# Mutating a nanobody against a halobacterial HAD hydrolase

A tryptophan sits on a strand of this HAD family hydrolase from Halobacteria, with an aspartate just along the chain and an acid-rich helix nearby. Our starting nanobody meets this region with CDR1 and CDR2, while CDR3 reaches a separate hydrophobic patch.

Target sequence: MSIRIDDHDAIVYDLDGTLVRLAVNWKAAAEEATAAFAEAGVDADADLWSLLETAPEHGLADELESILAAHERRGAKRSIRLPLADRLPHRDRPVGVCSLNAESACRLALDRHDLSAHVGVVVGRDSVATHKPDPTPLLATVDRLGADPERTLFVGDSERDALTAERAGVAFAWADAVADSVPAER

Starting nanobody: QVQLVESGGGSVQPGESLRLSCQASGRTFGDLAMAWYRQAPGKQRELVARISIVGLIDYGDSAWGRFTISRDNTRNTVYLQMTSLNVEDTAVYYCNGKDGLGFPPSLDKDYWGRGTQVTVSS

Here is the predicted structure of the unmutated complex.
């Protein structure tokens, strides 16, 4: 019935919506990002995905990343722990994080919730050249863990994560399905 | 916007089969994760089956081994094939679609059908 963590050599997790809930003010982030585009003479919609996609051709990639990372770091400092965070495997297999959030925000959230010791590799939005659902961020995570994609499980909460795993040749499980699995008591 | 219309419900005897369909209109069906939920009188709505945009399937406990979800993106339709029906399967069955490829990956946009009644009685 369910995918089991024990069937894999390494586990990679998404962060926001999977291990924690970041408290990011996305309206404020979108407003600040749109204003930065307007200052550069670019009239763009306040859709953050569209801004991420178009920023490089306008020379705004670094500025957009700086804006988003700052908002995400503030959101990380106010983040809440989700139930799956209590279920991270301990010492018997490598654990990584592969997230669309800035790497610095991912690390702050992990620190806030005492998860950093469980996570050996963090790949954030700015850690590699492409973004989920491109498979490269997940494959980089798996490679840095020293693991085999065919023996790795990616756990996430979004369709973007499922598509990333498919493209990477990595097994996928929904965060709520893993969290609802009943382990041996204790 | 997306409209979801279920069909194929009805009354059957225990042990019989039904096939539910849910046709989507509006935005791109291929970008939606699709699911079937059900709600029996006096009970909470429960997941029956879901199918991701890439074809990954997850079944609720009540559906395991008896029901099959599938999708046809060329017809904008998701199906639920139900076999070995019993009285406990009597419920209103709802089609659900989720748009989860956006950024930020925060709140899901859910679309719900009006539901179709399935009644299993001898």
């Amino acid at each position: 019935m369910s995918i089991r963590i024990d069937d894999h050599d390494a586990i990679v997790y998404d962060l926001d919506g999977t291990l924690v809930r970041l408290a990011v003010n996305w309206k404020a982030a979108a407003e600040e990002a749109t204003a930065a585009f307007a200052e550069a003479g670019v009239d763009a919609d306040a859709d953050l995905w569209s801004l991420l996609e178009t920023a490089p051709e306008h020379g705004l990639a670094d500025e957009l990343e700086s804006i988003l990372a700052a908002h995400e770091r503030r959101g990380a400092k106010r983040s809440i722990r989700l139930p799956l965070a209590d279920r991270l495997p301990h010492r018997d297999r490598p654990v990584g994080v592969c997230s669309l959030n800035a790497e610095s925000a991912c690390r702050l959230a992990l620190d806030r919730h005492d998860l950093s010791a469980h996570v050996g590799v963090v790949v954030g939005r700015d850690s590699v050249a492409t973004h989920k659902p491109d498979p490269t961020p997940l494959l980089a995570t798996v490679d840095r863990l020293g693991a085999d994609p065919e023996r790795t499980l990616f756990v996430g909460d979004s369709e973007r994560d499922a598509l990333t795993a498919e493209r990477a040749g990595v097994a996928f499980a929904w965060a709520d399905a893993v969290a609802d699995s009943v382990p041996a008591e204790r | 916007q997306v409209q979801l219309v279920e069909s194929g419900g009805g009354s059957v005897q225990p042990g019989e089969s039904l096939r539910l369909s849910c046709q989507a209109s509006g935005r791109t069906f291929g970008d939606l994760a699709m699911a079937w939920y059900r709600q029996a009188p006096g009970k909470q709505r429960e997941l029956v089956a879901r199918i991701s945009i890439v074809g990954l399937i997850d079944y609720g406990d009540s559906a395991w081994g008896r029901f099959t979800i599938s999708r046809d993106n060329t017809r904008n339709t998701v199906y639920l094939q139900m076999t070995s029906l019993n009285v406990e399967d009597t419920a209103v069955y709802y089609c659900n679609g989720k748009d989860g490829l956006g950024f930020p990956p925060s709140l899901d946009k859910d679309y719900w059908g009006r539901g179709t009644q399935v009644t299993v009685s001898s």

Numbering is sequential along each chain. Every structure and outcome here comes from computation, not experiment. Each candidate adds nanobody mutations to the incumbent, the best design so far, and because they come in pairs, explanations are inferences.

## Val54→Thr and Leu101→Ser

Val54 in CDR2 rests on the target's Ala162, Leu163 and Glu166, while Leu101 in CDR3 packs against and backbone-bonds to its Arg160. Predicted affinity is compromised, and the incumbent stays. No reliable pose emerges, but both mutations trade nonpolar surface for a hydroxyl, which may cost packing.

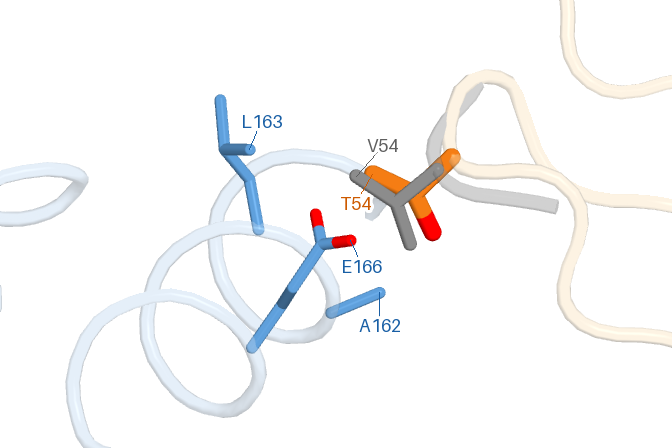
Val54→Thr beside the target's Ala162, Leu163 and Glu166, with the old side chain gray, the new one orange and target residues blue. The close-ups each come from a single predicted structure, whose polar contacts are dashed; the description keeps to bonds found in a majority of the models.

## Arg50→His and Ser52→Val

In CDR2, Arg50 lies on the target's Trp174 and forms a salt bridge with Asp176; Ser52 grazes Glu159 and Trp174. Applied to the incumbent, the pair disfavors predicted binding and is dropped. The pose is uncertain, so we cannot tell whether the shorter histidine or the branched valine is responsible.

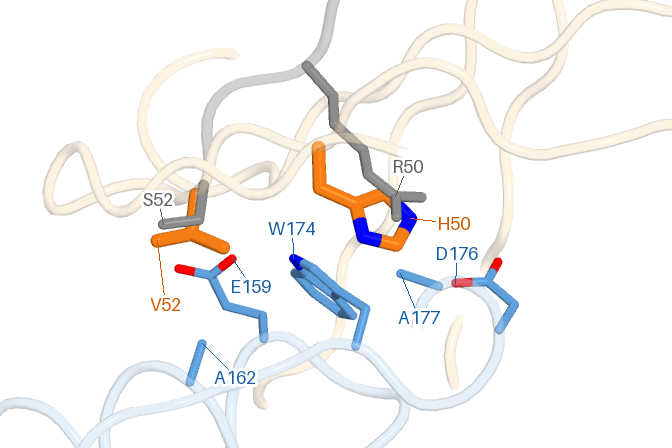
Arg50→His and Ser52→Val near the target's Glu159, Trp174 and Asp176.

## Leu101→Met and Ser106→Glu

Leu101 leans on the target's Arg160, and Ser106, also in CDR3, has no stable partner. The thing to know is that this pair strengthens the modelled interaction, making it the incumbent.

Met101 keeps the backbone bond and reaches the target's Pro133 and Leu163, while the nanobody's Gly100 gains a backbone bond to Arg160. Methionine's flexible reach is a plausible explanation, since Glu106 lands near the like-charged target residue Asp16.

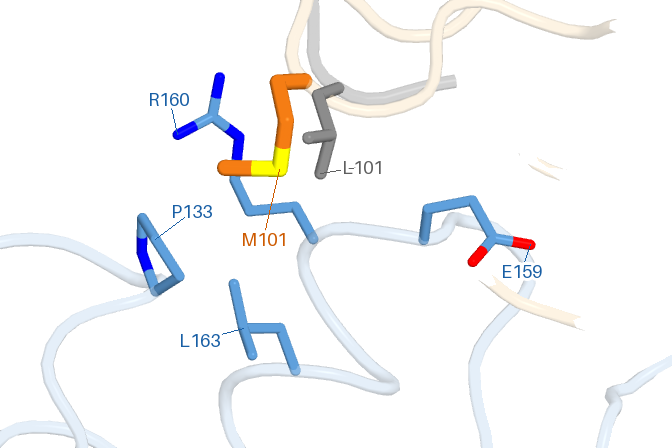
Leu101→Met among the target's Pro133, Arg160 and Leu163.

## Asp58→Pro and Phe103→Tyr

Asp58 in CDR2 skims the target's Ala177, and Phe103 in CDR3 nestles among its Trp26, Leu48, Trp49, Leu52 and Leu100. Binding drops, per model, so neither mutation is kept.

Pro58 packs on the target's Trp174, and Tyr103 keeps the hydrophobic contacts while hydrogen-bonding to Glu72 and Arg125. Those bonds may not repay burying a hydroxyl, or proline may strain CDR2.

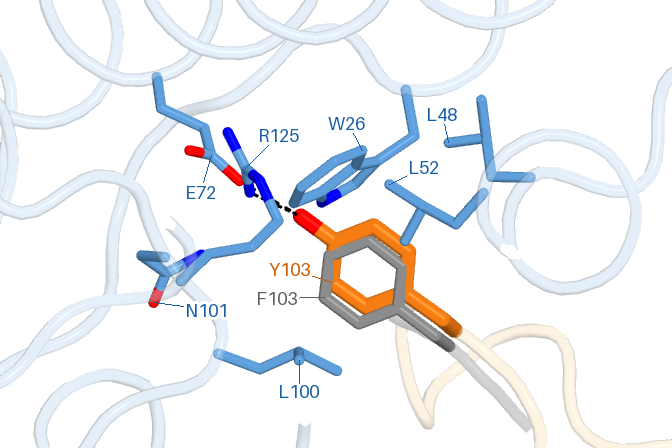
Phe103→Tyr with the target's Trp26, Leu52, Glu72 and Arg125.

## Val54→Tyr and Gly102→Ile

Val54 touches the target's Leu163 and Glu166, and Gly102 in CDR3 bonds to Arg160 through its backbone. For this variant, predicted affinity declines sharply, and the incumbent stands. There is no dependable pose, though both replacements are much bulkier and could crowd the interface.

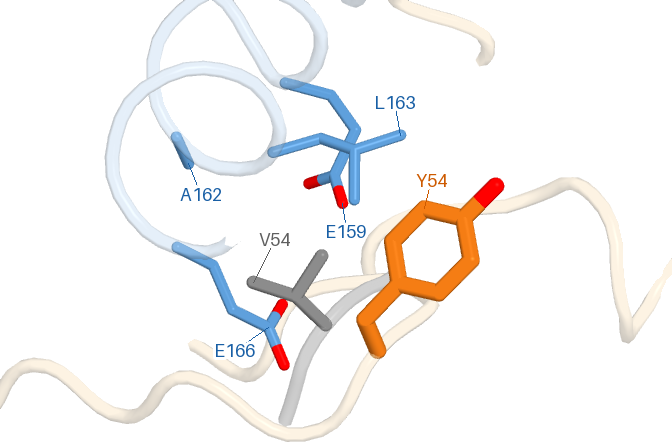
Val54→Tyr beside the target's Leu163 and Glu166.

## Gly102→Glu and Leu107→Pro

Gly102 holds its backbone bond to the target's Arg160, while Leu107 in CDR3 brushes Trp26. Computed affinity is compromised, and we discard the pair. Glu102 keeps the bond without gaining a salt bridge, and Pro107 grazes the target's Arg21. The contacts explain little; lost loop flexibility is one possibility.

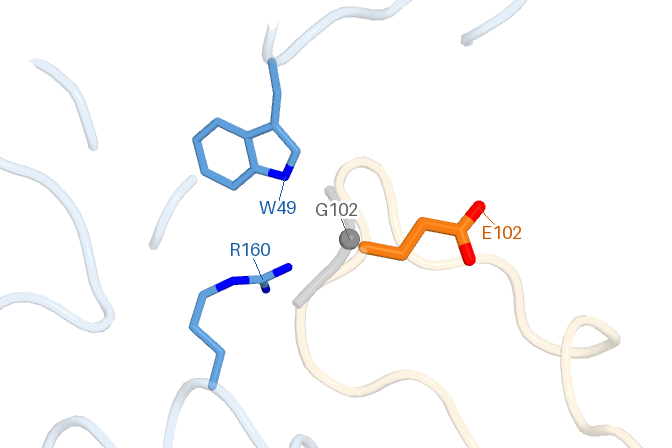
Gly102→Glu near the target's Trp49 and Arg160.

## Phe103→Met and Pro105→Leu

Phe103 fills the target's hydrophobic patch, and nearby Pro105 makes no lasting contact. These mutations strongly disfavor predicted binding and are set aside. The model cannot place the variant confidently. Losing a flat ring, a loop-stiffening proline or both could be the cause.

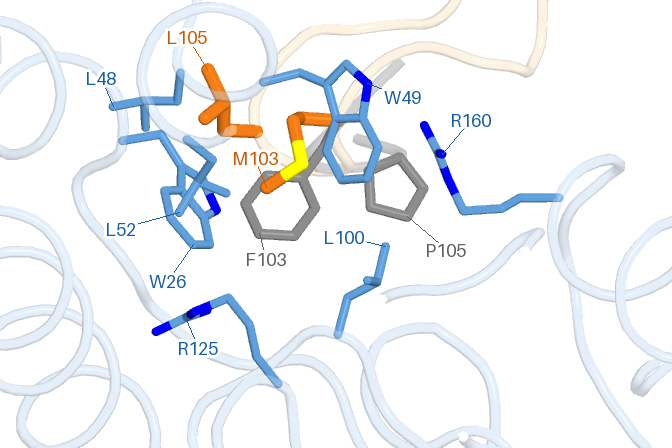
Phe103→Met and Pro105→Leu by the target's Trp26, Trp49 and Leu52.

## Ala33→Lys and Glu106→Tyr

Ala33 in CDR1 touches the target's Glu159, and Glu106 sits near its Asp16. The modelled interaction weakens, leaving the incumbent in place.

Lys33 packs on the target's Glu159 and Trp174, and Tyr106 on Trp26. However, the nanobody's Met101 moves from Leu163 to Glu159, so the added bulk may disturb a better arrangement.

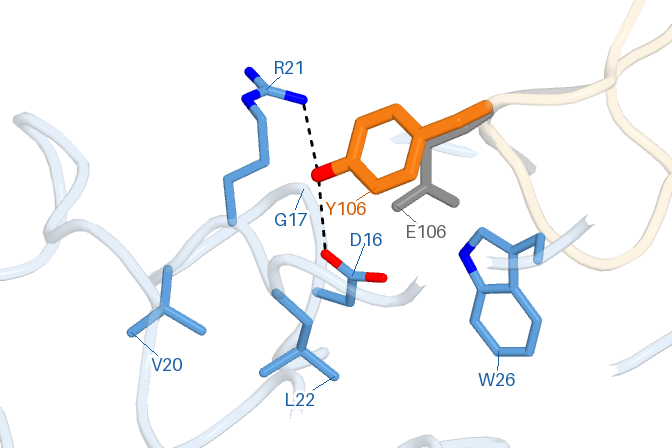
Glu106→Tyr near the target's Asp16 and Trp26.

## Gly100→Glu and Met101→Asp

Both CDR3 residues backbone-bond to the target's Arg160, and Met101 also packs on Pro133 and Leu163. Binding falls in the model, and the candidate goes no further. Its pose is unresolved, but two acids would plausibly sit poorly beside the target's Glu159 and nonpolar Leu163.

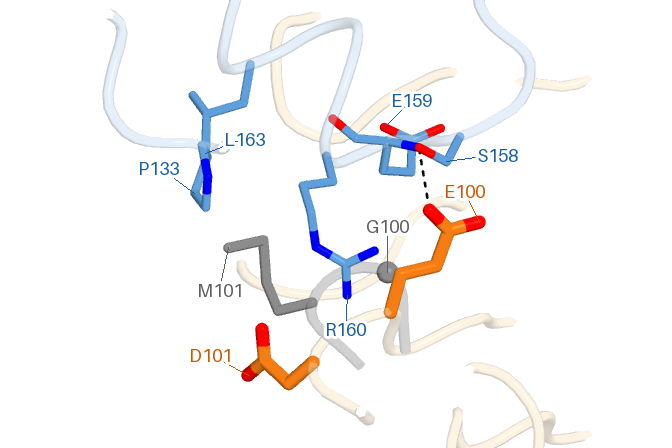
Gly100→Glu and Met101→Asp near the target's Pro133, Glu159, Arg160 and Leu163.

## Pro104→Phe and Leu107→Val

Pro104 in CDR3 packs on the target's Trp26, which Leu107 only brushes. Expected affinity declines steeply, so both original residues stay. No trustworthy pose results; proline may be needed to shape the turn that presents the nanobody's Phe103.

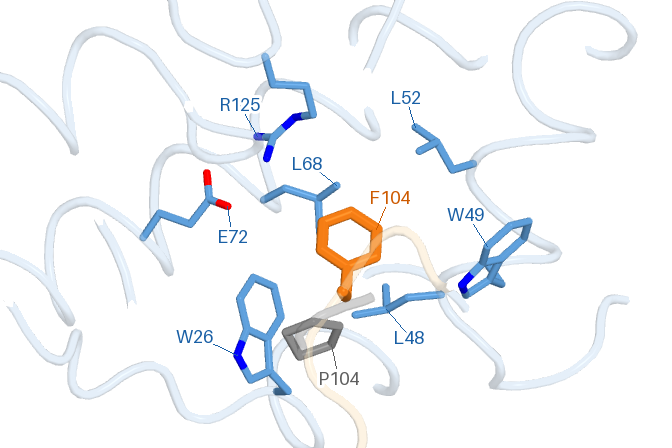
Pro104→Phe by the target's Trp26, Leu48 and Trp49.

## Arg50→Ile and Lys98→Arg

Arg50 forms a salt bridge with the target's Asp176, while Lys98 in CDR3 has no steady partner. Predicted affinity is improved, and this becomes the incumbent.

The pose shifts. Ile50 packs on the target's Trp174, and Arg98 takes over the Asp176 bridge, bonds to the Asp157 backbone and packs against Arg186 despite their like charges. The nanobody's framework joins in, with Tyr37 and Leu47 reaching Asp176. Relocating the charge may permit a broader fit.

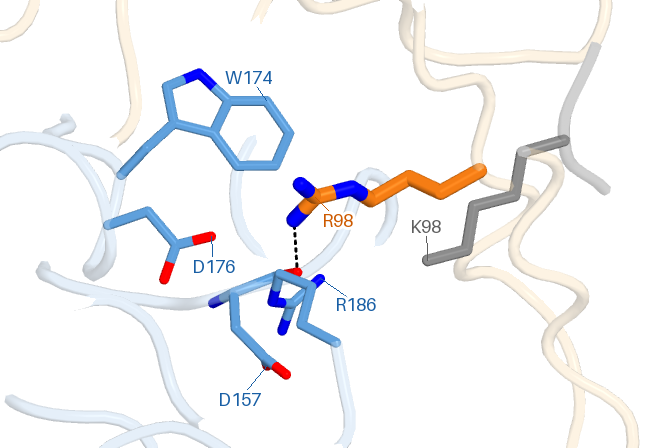
Lys98→Arg among the target's Asp157, Asp176 and Arg186.

## Ala33→Asp and Ile53→His

Ala33 now touches the target's Trp174, and Ile53 in CDR2 packs on and backbone-bonds to Glu159. Applied to the incumbent, the pair heavily disfavors modelled binding and is rejected. No firm pose is found, though Asp33 could be repelled by Glu159, and histidine may fit badly.

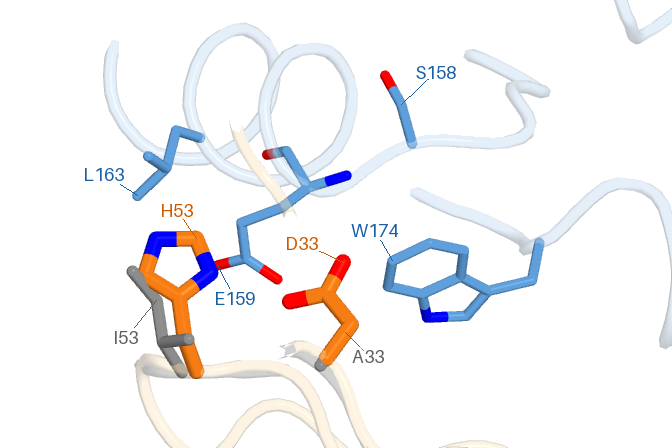
Ile53→His and Ala33→Asp, laid onto the earlier design's pose, near the target's Glu159 and Trp174.

## Ile50→Arg and Met101→Phe

Ile50 rests on the target's Trp174. Met101 packs on its Pro133, Glu159, Arg160 and Leu163, with backbone bonds to Trp49 and Arg160. The computed interaction weakens, and the incumbent holds.

Arg50 regains its salt bridge to the target's Asp176, but the pose shifts and the framework contacts of Tyr37 and Leu47 are lost. Phe101 keeps only Arg160 and Leu163. The bridge apparently cannot offset these losses.

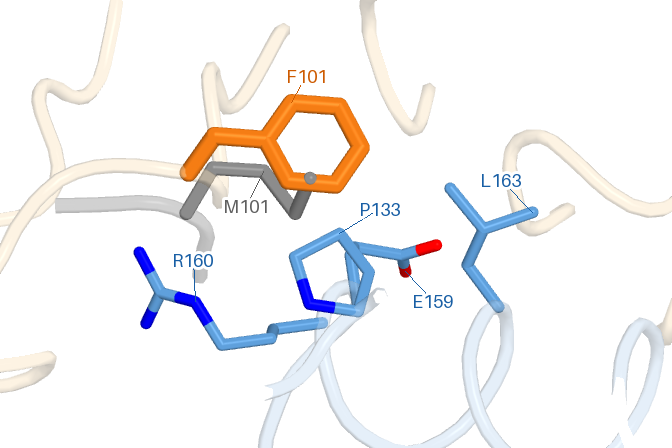
Met101→Phe among the target's Pro133, Glu159, Arg160 and Leu163.

## Ala33→Thr and Ile53→Thr

Ala33 sits against the target's Trp174, and Ile53 against Glu159. Binding rises, per model, and both mutations carry forward.

Each threonine retains the old contacts and adds a hydrogen bond to the target's Glu159. Small hydroxyl donors seem to suit this carboxylate, even though CDR3 loses some contact with the target's Arg160 and Trp26.

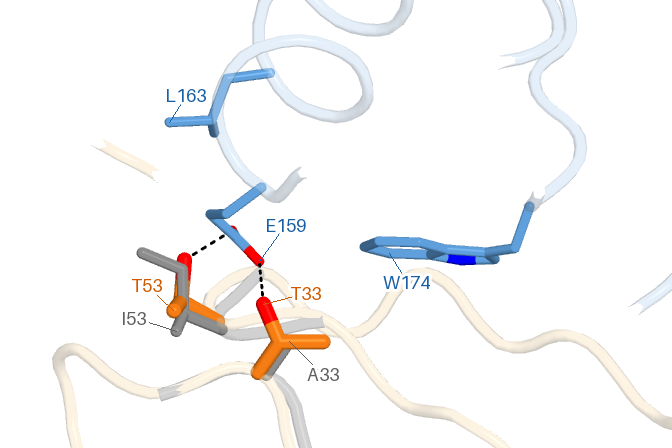
Ile53→Thr and Ala33→Thr by the target's Glu159 and Trp174.

## Asp58→Ser and Asp99→Ser

Asp58 now forms a salt bridge with the target's Arg4, bonds to the Trp174 backbone and packs on Trp174 and Ala177. Asp99 in CDR3 has no consistent contact. For this variant, predicted affinity improves, giving a new incumbent.

Ser58 gives up the bridge but keeps both Trp174 interactions, and Ser99 remains unpartnered. The nanobody's Asp61 reaches the target's Ser181 and Val182, and Pro105 returns to Trp26. Shedding negative charge may help against this acidic surface.

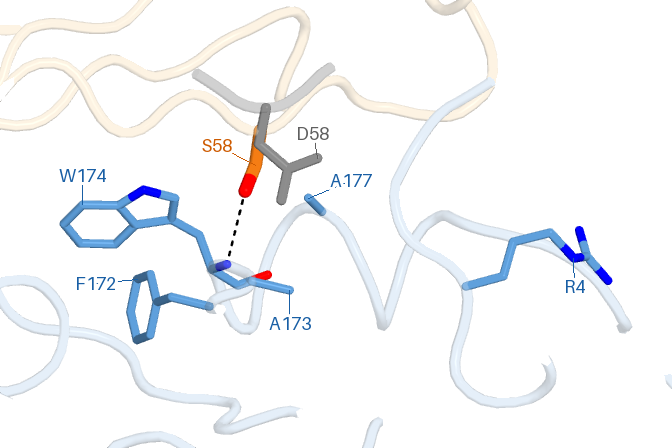
Asp58→Ser near the target's Arg4, Trp174 and Ala177.

## Ile50→Arg and Met101→Gly

Ile50 packs on the target's Trp174, and Met101 on its Glu159, Arg160 and Leu163. Predicted affinity is severely compromised, so the pair is dropped.

Arg50 again bridges to the target's Asp176, while the nanobody's Leu47 loses its packing and Ser58 its backbone bond. Gly101 retains only the bond to Arg160. Both regions lose their close fit, which probably explains the large fall.

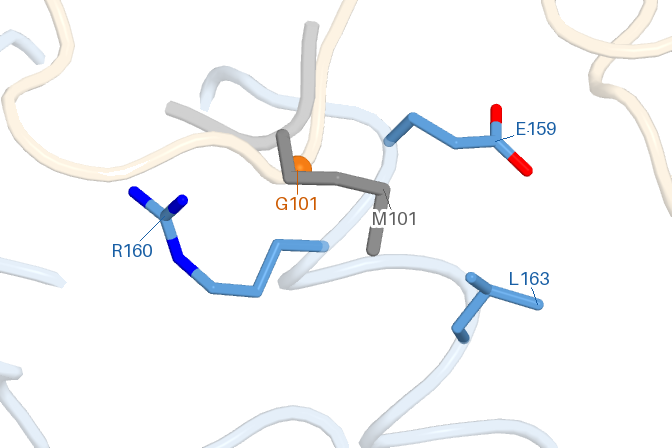
Met101→Gly beside the target's Glu159, Arg160 and Leu163.

## Ser58→Glu and Glu106→Gly

Ser58 packs on the target's Trp174 and bonds to its backbone, and Glu106 now rests on Trp26. The pair strongly disfavors computed binding and is not kept.

Glu58 keeps the bond and adds packing on the target's Ala173 and Ala177, but Gly106 scarcely reaches Trp26. The nanobody's Val54 loses Leu163 and Glu166, and Trp64 loses Ser2. New backbone bonds to the target's Arg160 apparently do not compensate.

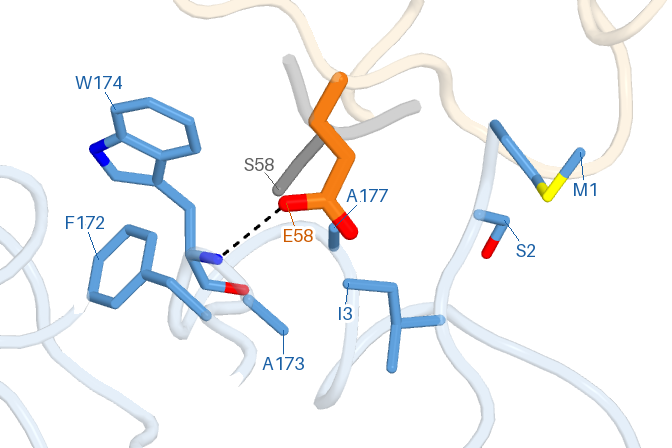
Ser58→Glu near the target's Ala173, Trp174 and Ala177.

## What this target wants

The best design carries Ala33→Thr, Arg50→Ile, Ile53→Thr, Asp58→Ser, Lys98→Arg, Asp99→Ser, Leu101→Met and Ser106→Glu. It is predicted to bind far better than the start, with a confidently modelled interface.

Final nanobody: QVQLVESGGGSVQPGESLRLSCQASGRTFGDLTMAWYRQAPGKQRELVAIISTVGLISYGDSAWGRFTISRDNTRNTVYLQMTSLNVEDTAVYYCNGRSGMGFPPELDKDYWGRGTQVTVSS

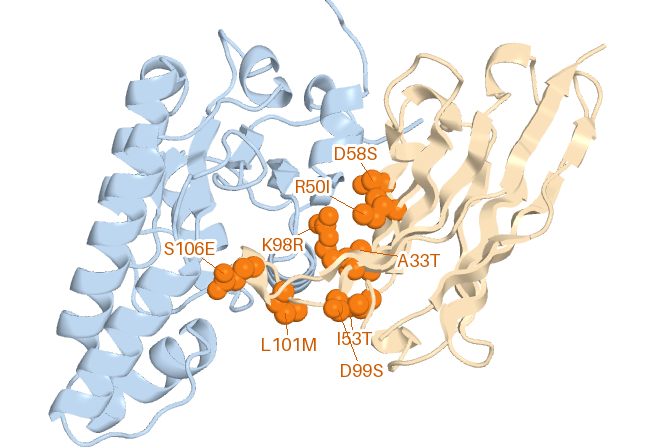
The final complex, with the target pale blue, the nanobody pale orange and side chains that differ from the start as orange spheres.

Around the target's Trp174, the predictions favor nonpolar Ile50 and small, neutral Ser58, in a pose that brings the framework's Tyr37 and Leu47 to Asp176. They favor Arg98 by the target's Asp157 backbone and compact hydrogen-bond donors, Thr33 and Thr53, at its Glu159.

The target's Leu163 seems to suit compact Val54 and flexible Met101, whose backbone also holds Arg160. The patch around its Trp26 favors aromatic Phe103, followed by Pro104 and Pro105.

The predictions argue against acids near the target's Glu159, bulk at nanobody positions 54 and 102, a stripped-down side chain at 101 and replacing the CDR3 prolines, though each was tested alongside another mutation. They also disfavor buying one salt bridge or hydrogen bond at the expense of the wider fit.